Designing a minibinder against an anti-anti-sigma regulatory factor

The chemical problem at this site was to cover a greasy patch while accommodating the positive charges along its edge. The target, an anti-anti-sigma regulatory factor (an antagonist of an anti-sigma factor), offered a mostly helical surface on which nonpolar side chains lay close to arginines. All structures and binding effects described here were predicted by computer, and none was measured at the bench.

Target sequence: MTKIAYPRVLVETIHGVTIANFADTEILNEEVIGEIDEQLQELIGGLGQADLLLNFREVRLMSSTMLAVLLKFARRVSAAQGRLKLCCIAPDLAQVFKITRFDRIFEIYDEESKALDSF

Starting 93-residue minibinder: MSLDEVAKRLNKFYDKVDEKVGDHPNYEEKFAEIMIKSPEFKEILKLFREVGFIEVIKAFLAYVEVLKDDPSFPDFDVEEALEVLENALRENQ

The predicted pose of the binder on its target:
């Protein structure tokens, strides 16, 4: 019997793009971040080469530990010759990406529709 | 000094590093190497701490941690990079 755990990464597909929606409002706890990391790694492991969009619409707070998870995920998607984009990051969260120019590592869009159109 | 002014300093520093790296075939590794070894980068990290925005220092730490096992960065001195960044976090407030 297969029971579906409540996933922290809610997956859908639109026009050939796999969208991972983060369910947590605050991604601060190491246990939460570890589960997200595992679910993202399982997702890319199953897909291989893929067009992936991470949607942060529900996320209000995020720690630097989660940033390491995102950086690791981006490298794995790139190693599989896929494309990774991010969207809907709240402005105060996006500030770190902009200041560090990590937005050159991550292609970031204000809206999901703009991100989907850019693939 | 404001966060915006410190961010502008970092952006100007990035432009200097970009010019030094040019079209090097291992651009990302060379960029990181020059950045970490630069006294100007260490000064900028101190400025971020002084304005109370250590999230940038933590973001750079997260990046360096990912590079530890990255085969694209075979010659990058991760230990030196961690030391530079950890020292910036621990300096007096």
């Amino acid at each position: 019997m297969t029971k579906i755990a409540y996933p922290r990464v809610l997956v859908e597909t639109i026009h050939g793009v796999t969208i991972a929606n983060f369910a947590d409002t605050e991604i601060l706890n190491e246990e939460v971040i570890g589960e997200i990391d595992e679910q993202l790694q399982e997702l890319i492991g199953g897909l291989g080469q893929a067009d992936l969009l991470l949607n942060f619409r529900e996320v209000r707070l995020m720690s630097s530990t989660m940033l390491a998870v995102l950086l690791k995920f981006a490298r794995r998607v790139s190693a599989a010759q896929g494309r990774l984009k991010l969207c809907c990051i709240a402005p105060d969260l996006a500030q770190v990406f902009k200041i560090t120019r990590f937005d050159r590592i991550f292609e970031i869009y204000d809206e999901e529709s703009k991100a989907l159109d850019s693939f | 000094m404001s966060l915006d002014e410190v961010a502008k300093r970092l952006n100007k520093f990035y432009d200097k590093v970009d010019e030094k790296v040019g079209d090097h075939p291992n651009y990302e590794e060379k960029f990181a190497e020059i950045m970490i070894k630069s006294p100007e980068f260490k000064e900028i990290l101190k400025l971020f701490r002084e304005v109370g925005f250590i999230e940038v220092i933590k973001a750079f730490l997260a990046y360096v941690e990912v590079l530890k096992d990255d085969p694209s960065f075979p010659d990058f001195d991760v230990e030196e990079a961690l030391e530079v960044l950890e020292n910036a976090l621990r300096e007096n407030q």

The starting binder gathered L3, A7, L10, F48, F53 and V56 around target I99. Its fourth helix lay across target A68, L71, T100 and F102. Binder N11, Y14 and D15 met target R101, while binder D70 paired with target R75. Every edit below was made in the binder, and each variant was compared with the parent sequence, meaning the best design up to that point.

1. N11R was predicted to weaken binding severely. In the first helix, N11 had made a hydrogen bond to target R101, whereas the variant could not be placed reliably on the target. A long, positive side chain beside another arginine plausibly brought both repulsion and crowding.

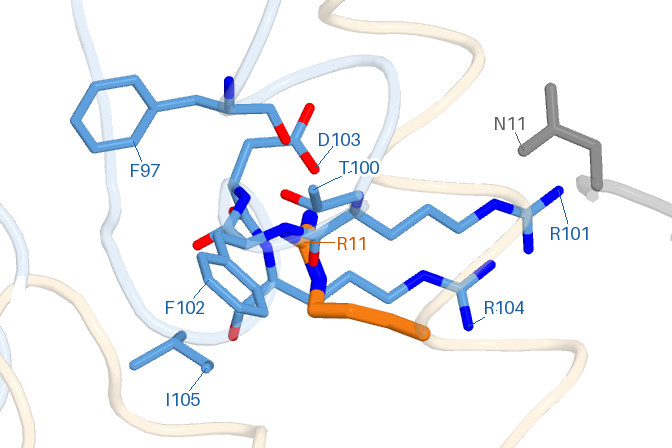
N11R overlaid on the parent pose near target T100, R101 and R104, with the old side chain gray, the new one orange and target residues blue. In every panel, a dashed line is a polar contact in that particular model; only those that persist from model to model count as bonds in the text.

2. Y14F/I36F came out ahead in the prediction and became the parent sequence. Removing the hydroxyl at position 14, in the first helix, cost a hydrogen bond to the backbone of target T100, but the ring still rested against T100 and R101. Position 36, in the second helix, had no lasting target contact before or after, and binder E28 gained a salt bridge to target R75. The hydroxyl seemed dispensable, though neither edit could be credited alone.

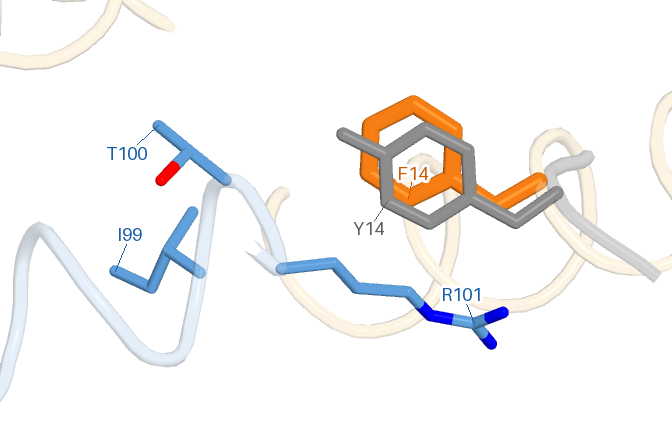
Y14F beside target I99, T100 and R101.

3. H24D was favored by the calculation and was carried forward. This loop position made no sustained contact with the target as either residue, although binder D70 now nestled against target R75. Extra negative charge may have suited the arginine-edged site, or the loop may have settled differently. The contacts did not establish the cause.

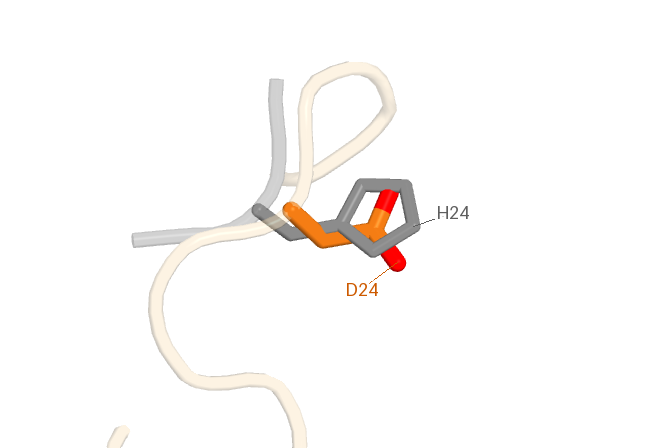
H24D, with no target residue near enough to be drawn.

4. F14I/A59V fell far behind in the prediction. I14 kept the contact with target R101 but lost T100. In the fourth helix, A59 had only grazed the target, whereas V59 pressed against target L67, V96, T100 and F102. Binder N11 gained packing against R101, but binder F60 lost target F102 and binder F53 lost target Q95. Valine may have wedged the surfaces apart, or isoleucine may have been a poor substitute for a flat ring.

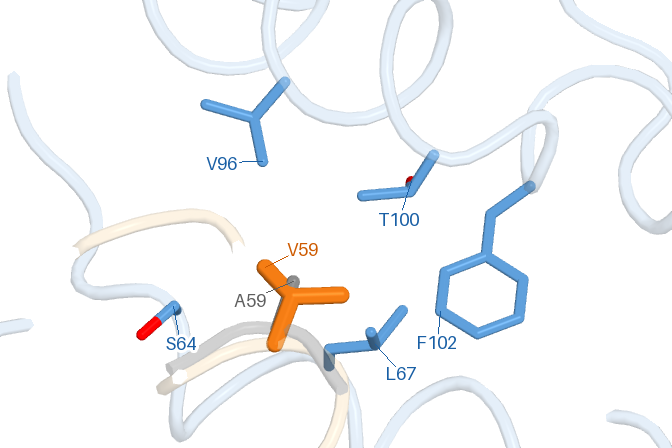
A59V among target S64, L67, V96, T100 and F102.

5. V66W was strongly disfavored by the calculation. From the fourth helix, valine had fitted against target A68 and L71. Tryptophan reached L71 and R75 instead, and the binder shifted on the target. The salt bridge from binder E28 to R75 disappeared, as did the contacts of binder F53 with Q95 and binder Y63 with L71. The indole was probably too bulky for this spot.

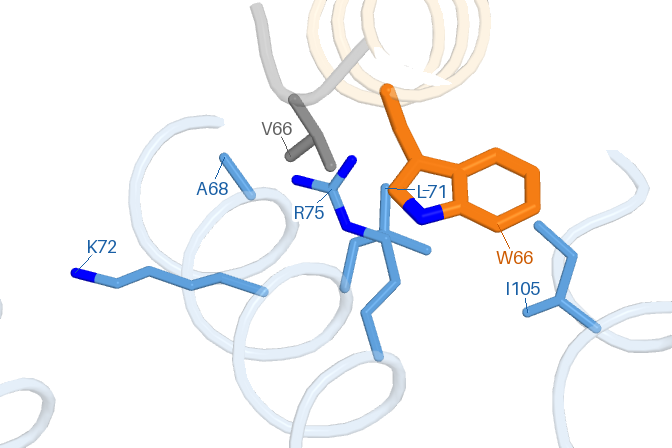
V66W beside target A68, L71, K72 and R75.

6. F13L left predicted binding about the same, so the parent sequence stayed. Neither side chain at this first-helix position engaged the target consistently, which may explain the tolerance. Binder N11 lost a backbone hydrogen bond with target R101 at no evident cost.

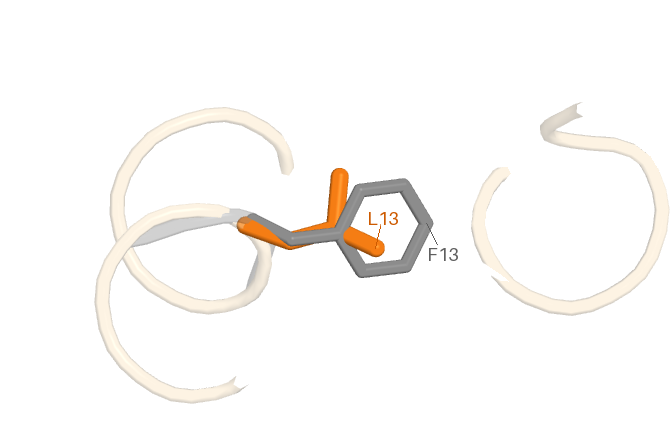
F13L, with no target residue within drawing range.

7. F53A made little difference to the prediction and was not kept. The loop phenylalanine had covered target Q95, V96 and I99, and alanine gave up those contacts. Meanwhile, binder L3 closed onto I99 and binder V66 reached target K72. These gains may have compensated, showing that a well-connected side chain need not be essential.

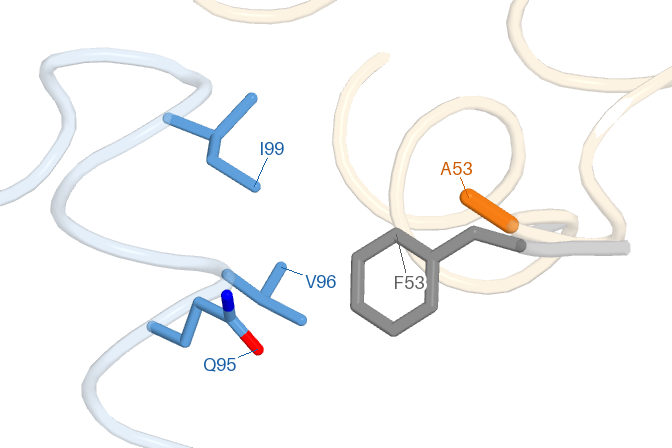
F53A next to target Q95, V96 and I99.

8. F14N/D15S/F53L/A62G was predicted to diminish binding sharply, and no dependable complex emerged. The edits removed the ring lying on target T100 and R101, the D15 salt bridge to R101, and the fourth-helix methyl group touching target L67 and A68. Glycine could also have loosened that helix. Since position 53 had tolerated alanine, the other edits were likelier causes, but their effects could not be separated.

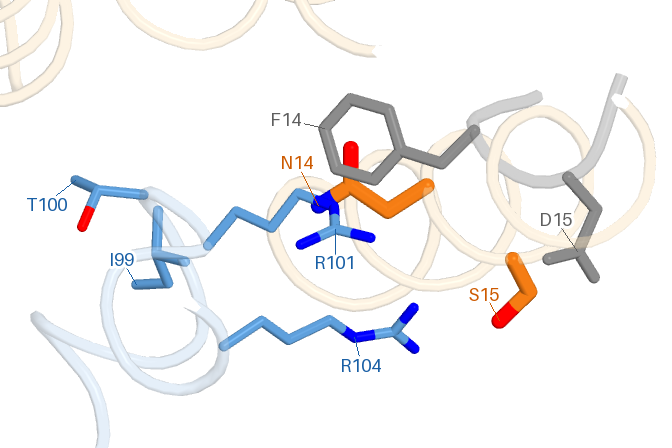
F14N and D15S near target I99, T100, R101 and R104.

9. The calculation heavily disfavored F14L/V56Q/A59Q/L67D and found no convincing placement for it. Binder V56 had lain against target I99 and T100, with binder A59 close to the same largely nonpolar surface, so glutamines there may have buried polar groups without partners. The variant also lost the ring at 14 and put a charge at binder position 67, where leucine had just brushed target R75. Any of these could have contributed.

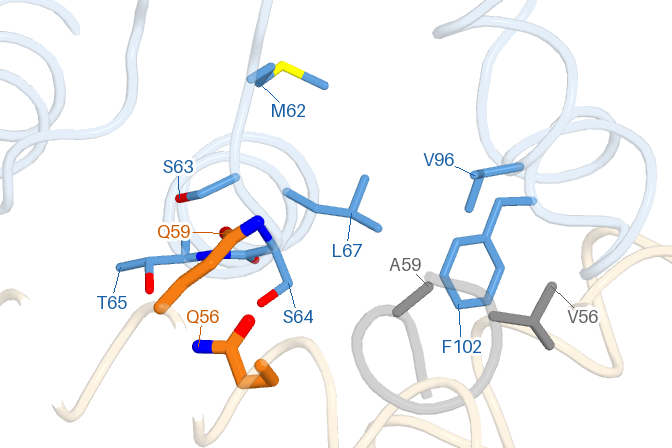
A59Q and V56Q overlaid on the parent pose near target S64, L67, V96 and F102.

10. N11L/F14M/V66M/D70E came out far behind in the prediction, with its position on the target uncertain. Leucine could not reproduce the side-chain hydrogen bonding of N11 to target R101, and methionine replaced the neighboring ring. Across the interface, longer side chains replaced V66, against target A68 and L71, and the loop residue D70, paired with target R75. Disturbing both arginine regions at once may have been too much.

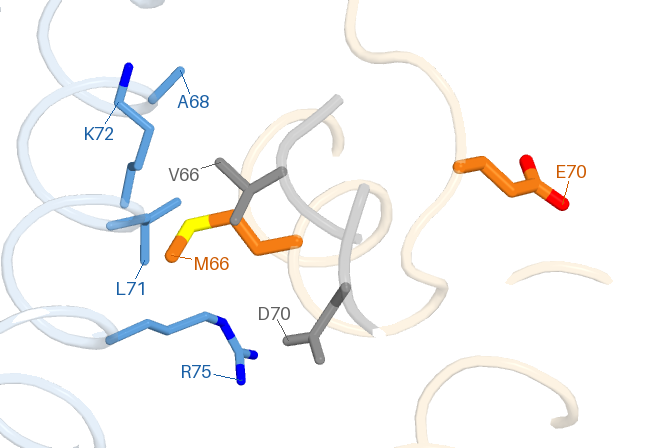
V66M and D70E overlaid on the parent pose beside target A68, L71, K72 and R75.

11. L3I/F53R/A62K/F73M was predicted to weaken binding greatly and yielded no trustworthy complex. Binder L3 and F73 had been only marginal contacts. The likelier trouble was the new positive charge, with arginine where F53 had covered target V96 and I99, and lysine where the small A62 had met target L67 and A68. Neither was tested alone.

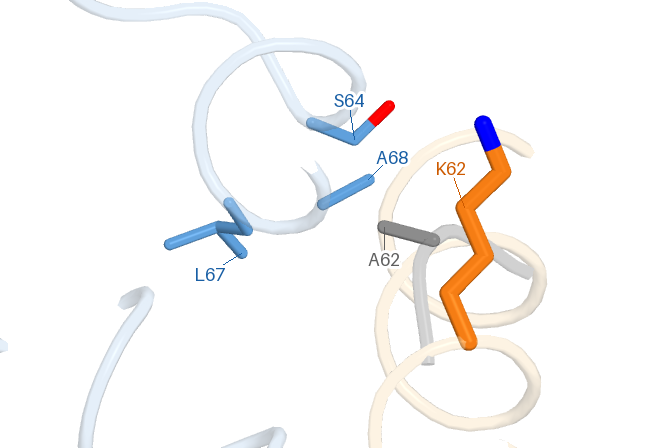
A62K beside target S64, L67 and A68.

12. Y63I was disfavored by the calculation by a wide margin. This fourth-helix tyrosine had spanned target L71 and F102, and with isoleucine the binder found no well-defined placement. A shorter, branched side chain presumably could not replace the broad face of the ring.

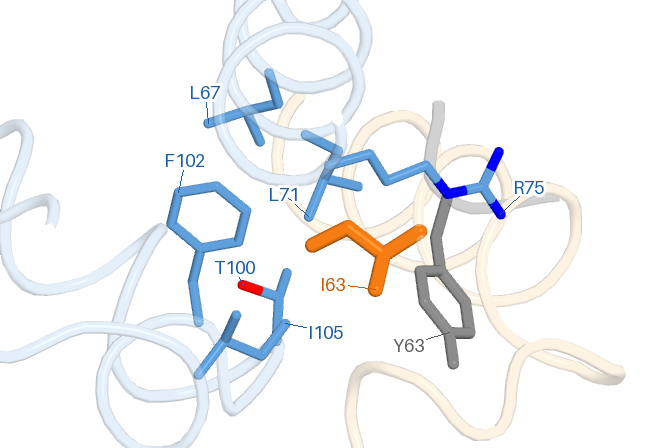
Y63I near target L71, R75, F102 and I105.

13. Y63L was predicted to diminish binding markedly. Leucine still touched target F102 but no longer reached L71, and binder E28 lost its salt bridge to target R75. Together with the isoleucine result, this suggested that being nonpolar was not enough at position 63. The ring, its reach or its hydroxyl seemed to matter.

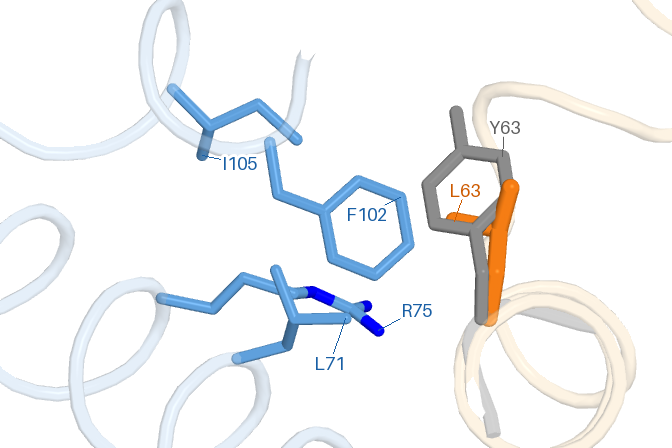
Y63L beside target L71, R75, F102 and I105.

14. A7E/L10F/N11D/V17F, all in the first helix, finished far behind in the prediction. E7 and F10 both kept contact with target I99, E7 added a hydrogen bond to target Q95, and D11 formed a salt bridge with target R101. Position 17 stayed off the target, while binder D18 and Y27 gained polar contacts with target R104. These contacts did not explain the loss, although the new phenylalanines may have strained the binder's own packing.

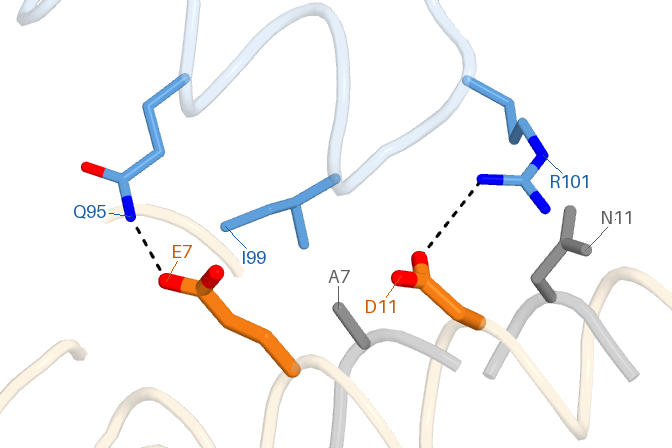
A7E and N11D near target Q95, I99 and R101.

15. With N11S/F53I, predicted binding weakened drastically, and the model could not settle on a complex. Serine may have been too short to keep the hydrogen bonds that N11 had made with target R101. The tolerance of F53A pointed toward that explanation, but a branched isoleucine could have fitted badly against target V96 and I99 in its own right.

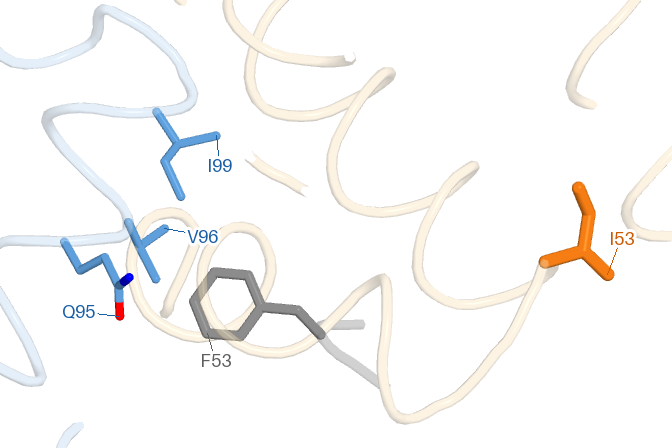
F53I overlaid on the parent pose next to target Q95, V96 and I99.

16. N11D/K58E/F73M/E79D was predicted to strengthen binding and became the parent sequence. D11 kept the backbone hydrogen bond with target R101 and turned the other hydrogen bond into a salt bridge. Positions 58 and 73 still only skimmed target S64 and R75, respectively, and position 79 stayed clear. Binder Y63 lost target L71, so that contact alone probably did not explain its importance. Better charge matching was a plausible reason for the gain, but N11D had also appeared in variant 14 and was never isolated.

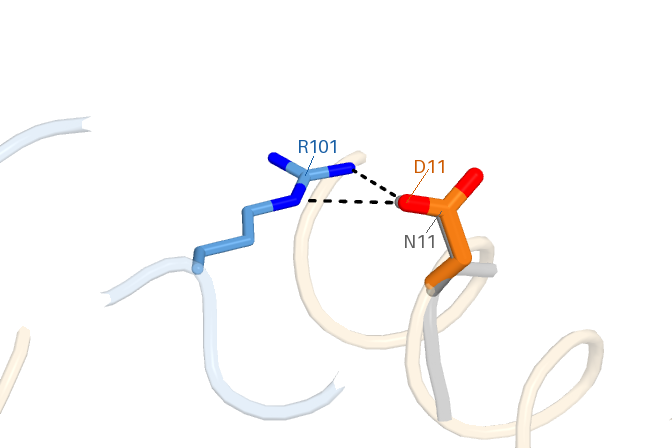
N11D facing target R101.

17. A7Q came out about level in the prediction and was not adopted. Like alanine, glutamine leaned on target I99 from the first helix, while binder V56 lost its contact with target T100. The position appeared to have room for a longer side chain without profiting from it.

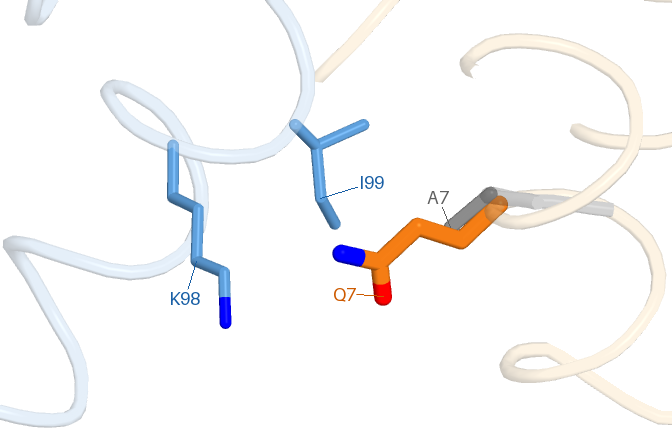
A7Q beside target K98 and I99.

The best design overall was variant 16, which carried N11D/Y14F/H24D/I36F/K58E/F73M/E79D. It came out far ahead of the starting binder in the prediction, and its interface was modelled with confidence.

Final sequence: MSLDEVAKRLDKFFDKVDEKVGDDPNYEEKFAEIMFKSPEFKEILKLFREVGFIEVIEAFLAYVEVLKDDPSMPDFDVDEALEVLENALRENQ

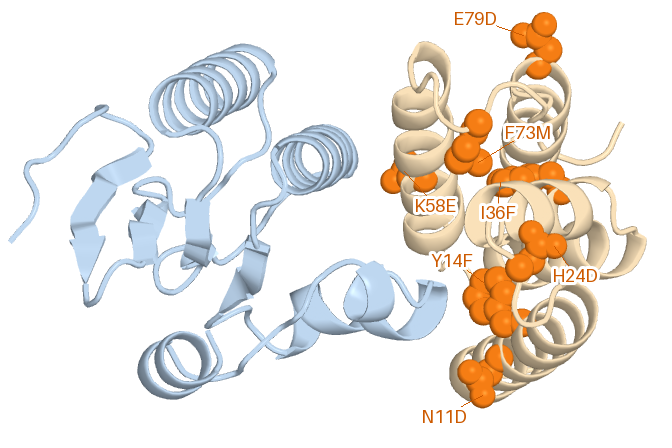
The whole final complex, with the target pale blue, the binder pale orange and side chains that differ from the start shown as orange spheres.

For this target, the predictions favored a closely fitted nonpolar center with acidic residues at its edges. Binder A7, L10, F48, F53 and V56 surrounded target I99, though positions 7 and 53 tolerated some change. Aromatic rings at binder positions 14, 60 and 63 covered target T100, R101 and F102, with the clearest evidence for keeping tyrosine at 63. Small side chains were preferred along the rest of the fourth helix, with alanine at 59 and 62 and valine at 66. Binder D11 and D15 paired with target R101, and binder E28 and D70 with target R75.

The predictions argued against positive charge at binder position 11, a bulky ring at 66, and isoleucine or leucine at 63. On the weaker evidence of combined edits, they also discouraged removing the ring at 14 or putting larger or polar side chains at 56, 59 and 62. Added contacts were worth little in themselves, and the calculation favored designs that kept the central fit intact while matching the surrounding charges.